# Nanobody mutations against an Acinetobacter BapA/Bap/LapF family prefix-like domain-containing protein

Target sequence: MKEIQLINKKTKEKIQLNADTVRIDQSSIVKIKISKSDIVQMSQDGTNLILVLRNGERLVVENFYANNHEGLMSSLVIEEQSGTLYWFDEVTKQYKQISRTDTFFKDRYIITIFLISCRKLGVDSDWYIAHWWSCSDRQW

Starting nanobody, numbered sequentially along the chain: QVQLQESGGGLVQAGGSLRLSCAASGSIGSNPVMTWYRQAPGKQREWVATMNSNGNAWYASSVEGRFTLSRDNAKNTVYLQMNSLKPEDTAVYYCNLAGTSGTYWGQGTQVTVSS

Predicted starting complex, target first:
């Protein structure tokens, strides 16, 4: 069993667990207290994230890849024994060190909600990702 | 359902070598991770080595440099080459497969290293 903190991305509610399997109902930051070097494989099974550790143990985050309302995605953060935090960037498949979850994800949440709002207005979000300053210069 | 069959155990003199095999059959699925454990009499079960689905391998410090993992993907088989064996390596060796759907264990194979 591993120490897991779930932080709801919308409400910021925190749930602390010790488990091998957790289920999330809304997009969350999933913070797991392990060494990132102990994770030997990540896999997707449907909407579930599967982590396999060096010792063969499985950690399962059910619905990790499921979108909640408006397409907000969940995020994996690894907390090392030292307290150092690593965000796993699903696009690059690289770990990136971050200082704090509340600061780091606050900015990304705002950007994500902005892009969802652009999509609701019938604007191609891929266009605004490429020309980000155009949509971001508008008044909120 | 996945079945694992270990083989290759036996009695060997200190300094000798053995090659263990773990053959997987049944509904293995994608992205299997294969792990070797061992348990000596009166001791806790101990992690030995792990190979992920990409062929990367990790070893416990007690065996690094002496034990080597390899695999044959066509046969769904992982091999543990054990060189420079010591009496302290005497144990039942267990194979484990971790997949997307679950975890599976073999029955174990005895390795005895005599001085």
């Amino acid at each position: 069993m591993k120490e897991i903190q779930l932080i709801n991305k919308k409400t910021k509610e925190k749930i602390q667990l010790n488990a091998d399997t957790v289920r999330i109902d809304q997009s969350s930051i999933v913070k797991i207290k392990i060494s990132k070097s102990d994770i030997v494989q990540m896999s997707q099974d449907g909407t579930n994230l599967i982590l396999v550790l060096r010792n063969g143990e499985r950690l399962v985050v059910e619905n990790f890849y499921a979108n909640n309302h408006e397409g907000l995605m969940s995020s994996l953060v690894i907390e090392e024994q030292s307290g150092t935090l690593y965000w796993f960037d699903e696009v690059t498949k690289q770990y990136k060190q971050i200082s704090r979850t509340d600061t780091f994800f606050k900015d990304r949440y705002i950007i994500t909600i902005f892009l969802i709002s652009c999509r609701k207005l019938g604007v191609d979000s891929d266009w605004y990702i490429a020309h980000w300053w155009s949509c971001s210069d508008r008044q909120w | 359902q996945v079945q694992l069959q270990e083989s290759g155990g036996g009695l060997v003199q200190a300094g000798g070598s053995l090659r263990l095999s773990c053959a997987a059959s049944g509904s293995i699925g994608s992205n299997p991770v294969m792990t070797w454990y061992r348990q000596a009499p009166g001791k806790q079960r101990e992690w030995v080595a792990t190979m992920n689905s990409n062929g990367n391998a990790w070893y416990a410090s007690s065996v690094e440099g002496r034990f080597t993992l390899s695999r044959d993907n066509a046969k769904n088989t992982v091999y543990l080459q054990m060189n420079s064996l010591k009496p302290e390596d005497t144990a039942v060796y267990y194979c484990n497969l971790a997949g997307t759907s679950g975890t599976y264990w073999g029955q174990g194979t005895q390795v005895t290293v005599s001085s």

All structures and outcomes here are a model's predictions, not laboratory measurements.

## N31S + T50S

In the N31S + T50S mutant, predicted binding is weaker than in the starting design, which remains the current lead. CDR1 residue 31 trades its backbone hydrogen bond to target Q41 for packing, while S50 in CDR2 still bonds to the backbone of target R54. Binder V33 gains contact with target V40, but binder A98 loses target R58. Neither mutation can be blamed individually.

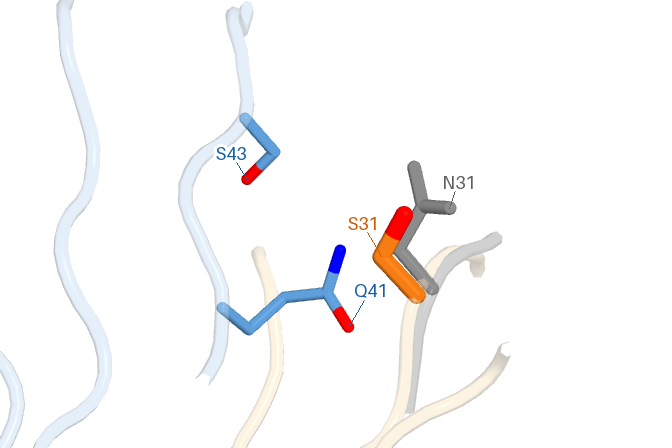
N31S near target Q41 and S43, with the old side chain gray, the new one orange and target residues blue. Only one of the repeated predictions is pictured each time, with dashes for its possible hydrogen bonds; the text follows the consensus of the predictions, so the two can differ.

## T35V + S53R

T35V + S53R greatly weakens predicted affinity and is discarded. The complex cannot be modelled reliably. T35 in CDR1 only grazes target R54, N55 and G56, whereas S53 in CDR2 hydrogen-bonds to target Q41 through its backbone and side chain. Arginine may be too long for that role, although valine's lack of a hydroxyl could also matter.

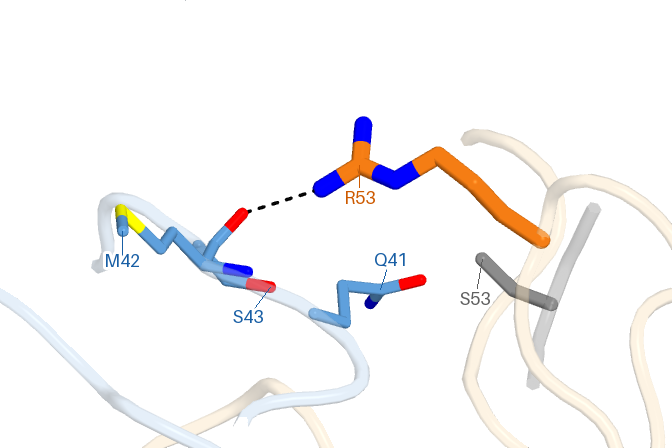
S53R beside target Q41, M42 and S43.

## N31T

N31T helps predicted binding and becomes the current lead. Threonine keeps asparagine's backbone hydrogen bond to target Q41, so the contacts do not explain the gain.

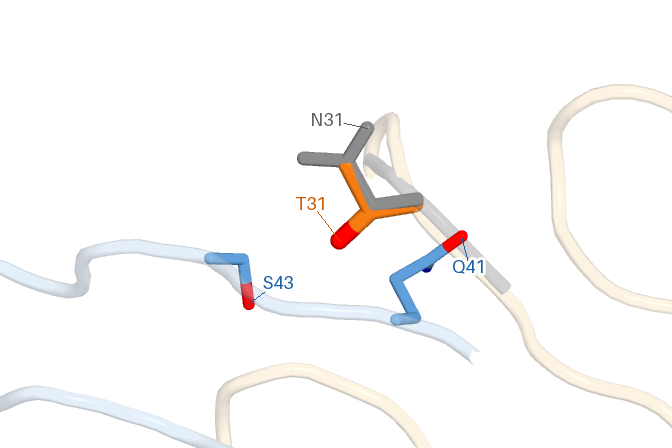
N31T beside target Q41 and S43.

## T50L

After T50L, the binder is expected to bind far more loosely, and the mutation is dropped. No reliable pose emerges. Leucine is bulkier than threonine and cannot hydrogen-bond to the backbone of target R54, which suggests that this site needs a small hydroxyl-bearing side chain.

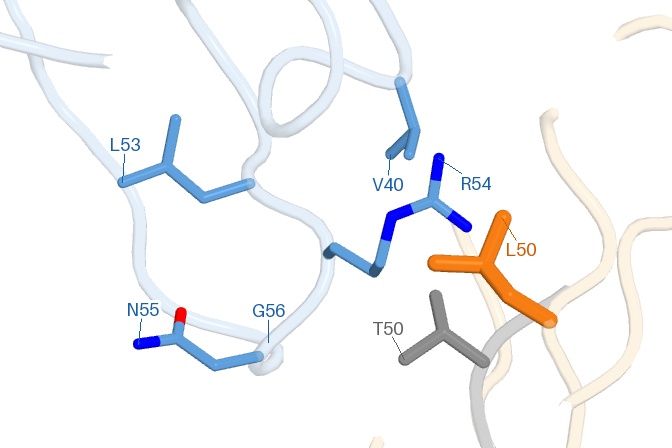
T50L among target V40, L53, R54, N55 and G56.

## T103L

With T103L, modelled binding is much weaker than in the current lead, which stands. T103 in CDR3 only brushes target R58, yet leucine leaves the binding mode uncertain. So slight a contact does not account for the loss.

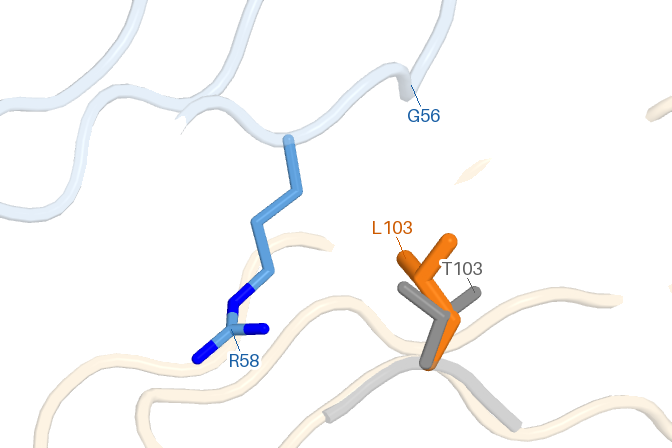
T103L near target G56 and R58.

## T103G

T103G sharply reduces predicted affinity and is rejected. Glycine makes no lasting target contact. Binder T31 and G99 also lose their backbone hydrogen bonds to target Q41 and R58, respectively, and binder T35 no longer rests against target G56. Since both leucine and glycine fare badly, residue 103 may help set the shape of CDR3.

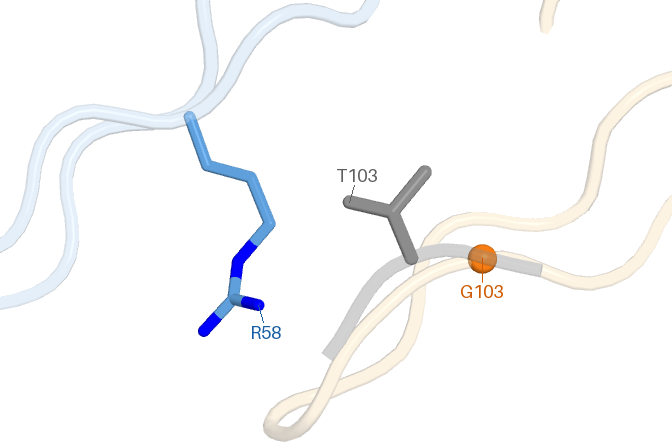
T103G near target R58.

## N52H + S53E

N52H + S53E badly hurts computed binding and is not retained. In the current lead, these CDR2 residues hydrogen-bond to the backbone of target V40 and to target Q41, respectively. The mutant has no dependable pose, perhaps because larger side chains cannot reproduce such short-range bonds along the target's strand.

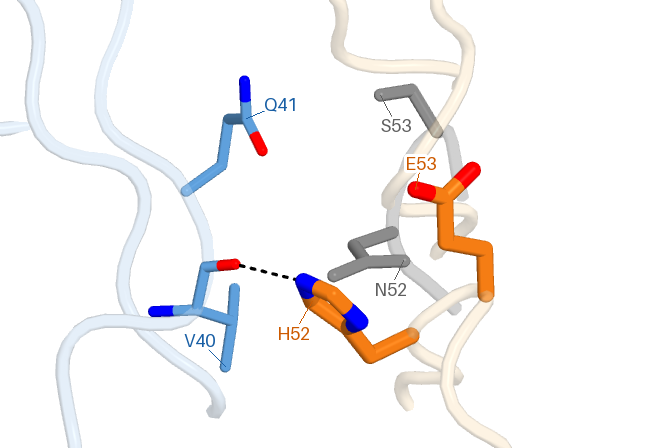
N52H + S53E beside target V40 and Q41.

## N52Q + G102W

After N52Q + G102W, the binder is predicted to hold the target far less tightly, so the current lead stays. The model finds no convincing placement. Glutamine lengthens the side chain that bonds to the backbone of target V40, while tryptophan adds bulk to a CDR3 glycine that skims target R58. Either could be responsible.

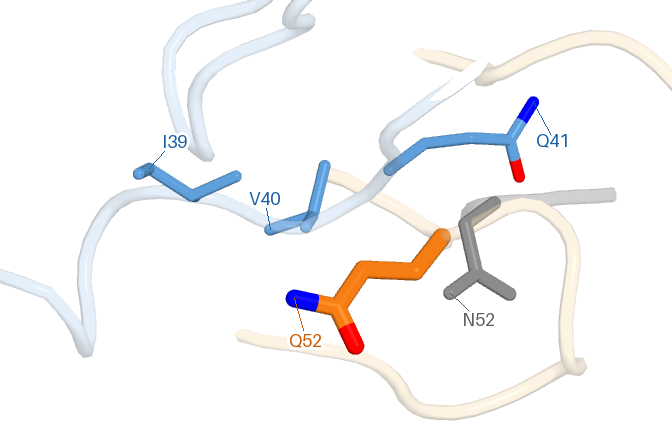
N52Q, superimposed on the earlier design's pose, near target I39, V40 and Q41.

## T35I

In the T35I mutant, predicted binding is weaker than in the current lead, and threonine is kept. Isoleucine lies against target G56 as threonine does, and binder T103 gains packing with target R58. These contacts do not explain the decline, though isoleucine, like valine earlier, removes a hydroxyl.

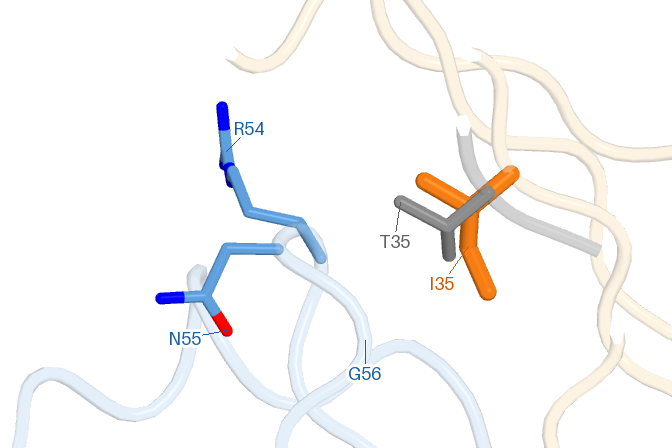
T35I facing target R54, N55 and G56.

## V33L + Y59E

V33L + Y59E greatly lowers expected affinity and is set aside. The pose becomes unreliable. V33 in CDR1 fits against target Q41 and V52, where the longer leucine may be crowded. Y59 in CDR2 has no persistent target contact, but glutamate there could disturb the nanobody itself.

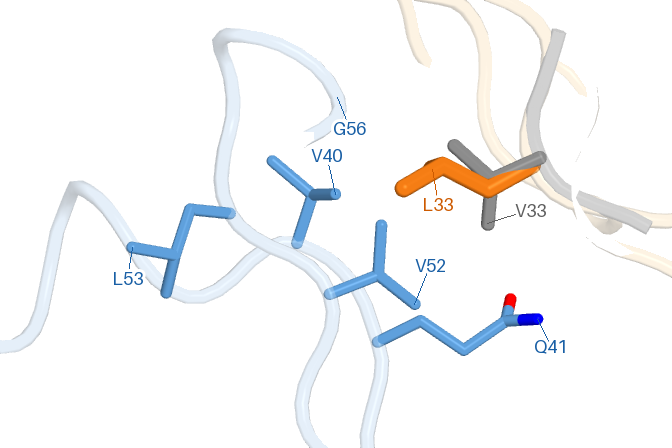
V33L, superimposed on the earlier design's pose, among target V40, Q41, V52, L53 and G56.

## W58Q + Y59E

W58Q + Y59E severely impairs predicted binding and is also discarded. No credible complex is modelled. Glutamine removes the CDR2 aromatic ring that lies against target V40 and R54, a plausible cause. However, Y59E appears in this mutant and the previous one, and could underlie both losses.

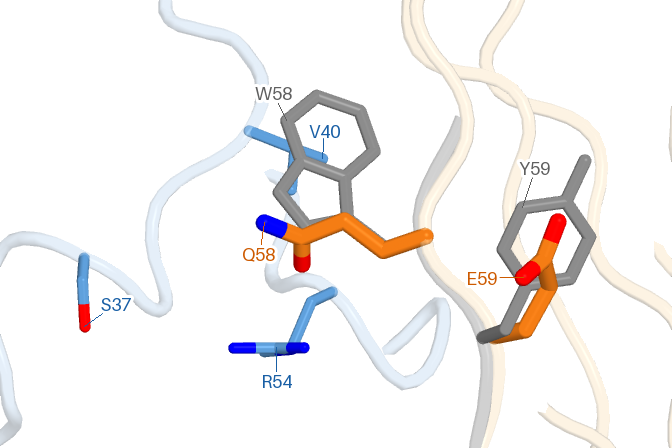
W58Q + Y59E, superimposed on the earlier design's pose, near target S37, V40 and R54.

## P32S + T50D

After P32S + T50D, the binder is expected to bind much more loosely, and neither mutation is kept. Its position on the target is uncertain. P32 makes only glancing contact with target Q41 but may stiffen CDR1. Aspartate at binder position 50 is normally unable to donate a hydrogen bond, so it may not replace threonine against the backbone of target R54.

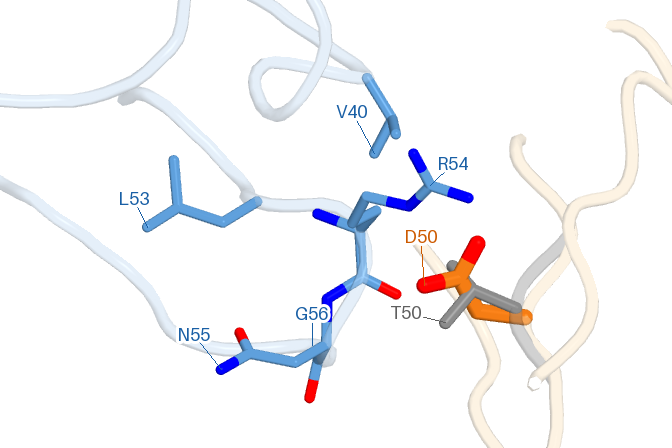
T50D, superimposed on the earlier design's pose, among target V40, L53, R54, N55 and G56.

## N54D + T103S

With N54D + T103S, predicted binding is stronger than in the current lead, and both mutations are carried forward. CDR2 residue 54 has no stable target contact before or after, and S103 grazes target R58 as threonine does. Binder T31 exchanges its backbone hydrogen bond to target Q41 for packing. The contacts offer no clear explanation, but position 103 evidently tolerates serine, which preserves a small side chain with a hydroxyl.

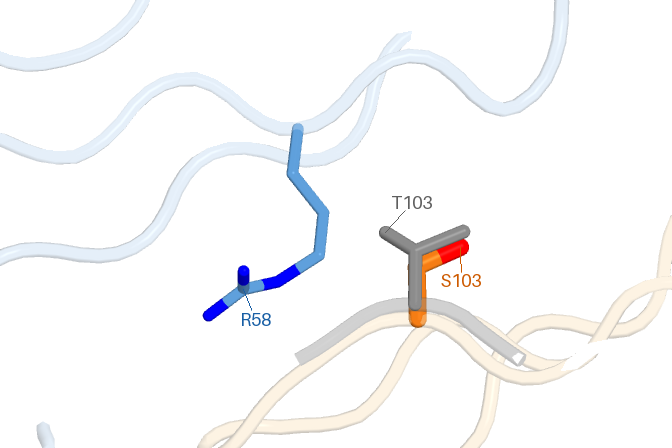
T103S near target R58.

## S101E + S103D

S101E + S103D weakens predicted affinity and is not adopted. Both CDR3 residues still only brush target R58, forming no salt bridge, and residue 101 loses its faint contact with target D45. The added negative charge may be repelled by that aspartate.

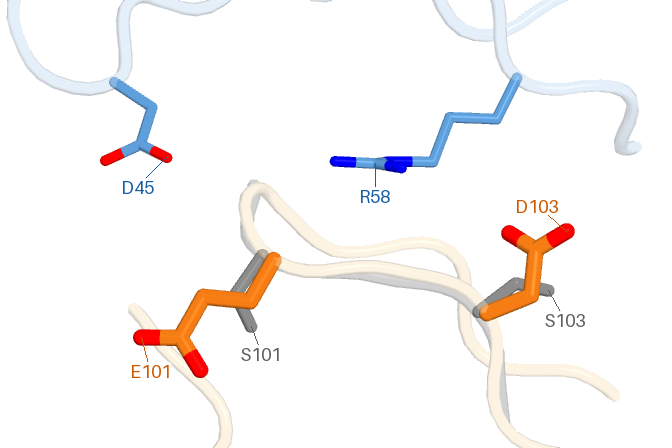
S101E + S103D near target D45 and R58.

## W58Y + G99S

W58Y + G99S neither clearly helps nor hurts modelled binding, so the current lead is unchanged. Tyrosine takes over tryptophan's packing against target V40 and R54, and S99 in CDR3 keeps the backbone hydrogen bond to target R58. A smaller aromatic ring appears sufficient at binder position 58.

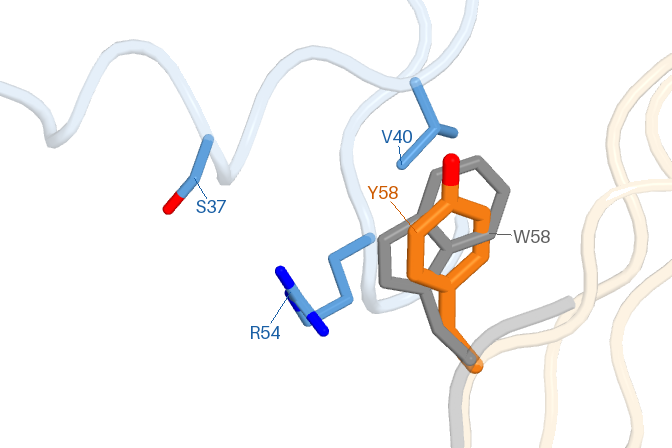
W58Y near target S37, V40 and R54.

## S30R + T31D

After S30R + T31D, the binder is predicted to bind more tightly, and this mutant becomes the current lead. S30 in CDR1 has no consistent target contact, whereas arginine reaches far enough to form a salt bridge with target D45 and a hydrogen bond to the backbone of target Q44. D31 retains threonine's packing against target Q41 and S43 and adds a hydrogen bond to the latter. Binder T100 also gains contact with target I50. The new polar interactions probably explain the gain, but the two mutations cannot be credited separately.

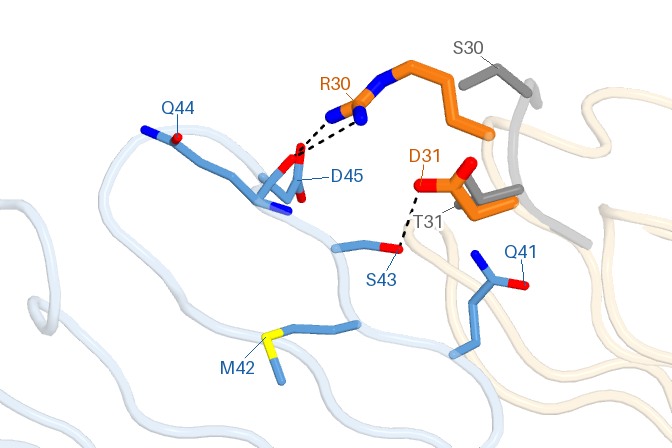
S30R + T31D along target Q41, M42, S43, Q44 and D45.

## A57K + W58Y

In the A57K + W58Y mutant, predicted binding is about as strong as in the current lead, which is retained. Neither alanine nor lysine at CDR2 position 57 engages the target steadily, and Y58 again preserves the packing against target V40 and R54.

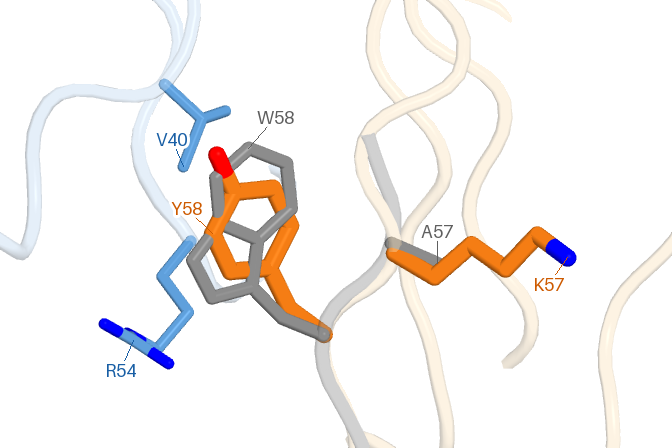
A57K + W58Y near target V40 and R54.

## The final design

The best design overall carries S30R + N31D + N54D + T103S. Its predicted binding is far stronger than that of the starting nanobody, and its interface is modelled with confidence.

Final sequence: QVQLQESGGGLVQAGGSLRLSCAASGSIGRDPVMTWYRQAPGKQREWVATMNSDGNAWYASSVEGRFTLSRDNAKNTVYLQMNSLKPEDTAVYYCNLAGTSGSYWGQGTQVTVSS

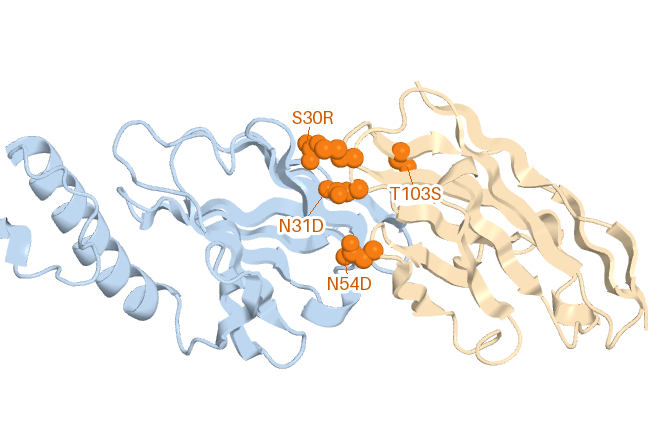
The final complex, with the target pale blue, the binder pale orange and side chains that differ from the start as orange spheres.

## What the target wants from a binder

Along the target strand from V40 to D45, the predictions favor polar partners. Binder R30 and D31, introduced together, supply a long cation for target D45 and a hydrogen-bond acceptor for target S43. The short binder residues N52 and S53 bond to target V40 and Q41, while the compact binder V33 sits against target Q41 and V52.

At the target's R54–N55 loop, the predictions favor backbone hydrogen bonds, supplied by binder T50 and framework residues Y37 and W47. They also favor an aromatic ring, tryptophan or tyrosine, at binder position 58, and threonine at binder position 35 against target G56.

Around target R58, the modelled interface relies on backbone hydrogen bonds from binder G99 and T100, with packing from binder A98. Serine or threonine is favored at binder position 103, despite its marginal contact.

The predictions argue most directly against T50L, T35I, T103L and T103G, each tested alone. Paired mutations give less certain warnings against enlarging binder residues 33, 52, 53 or 102, replacing binder P32 or Y59, removing the aromatic ring at binder position 58, and adding acidic side chains at binder position 50 or in CDR3.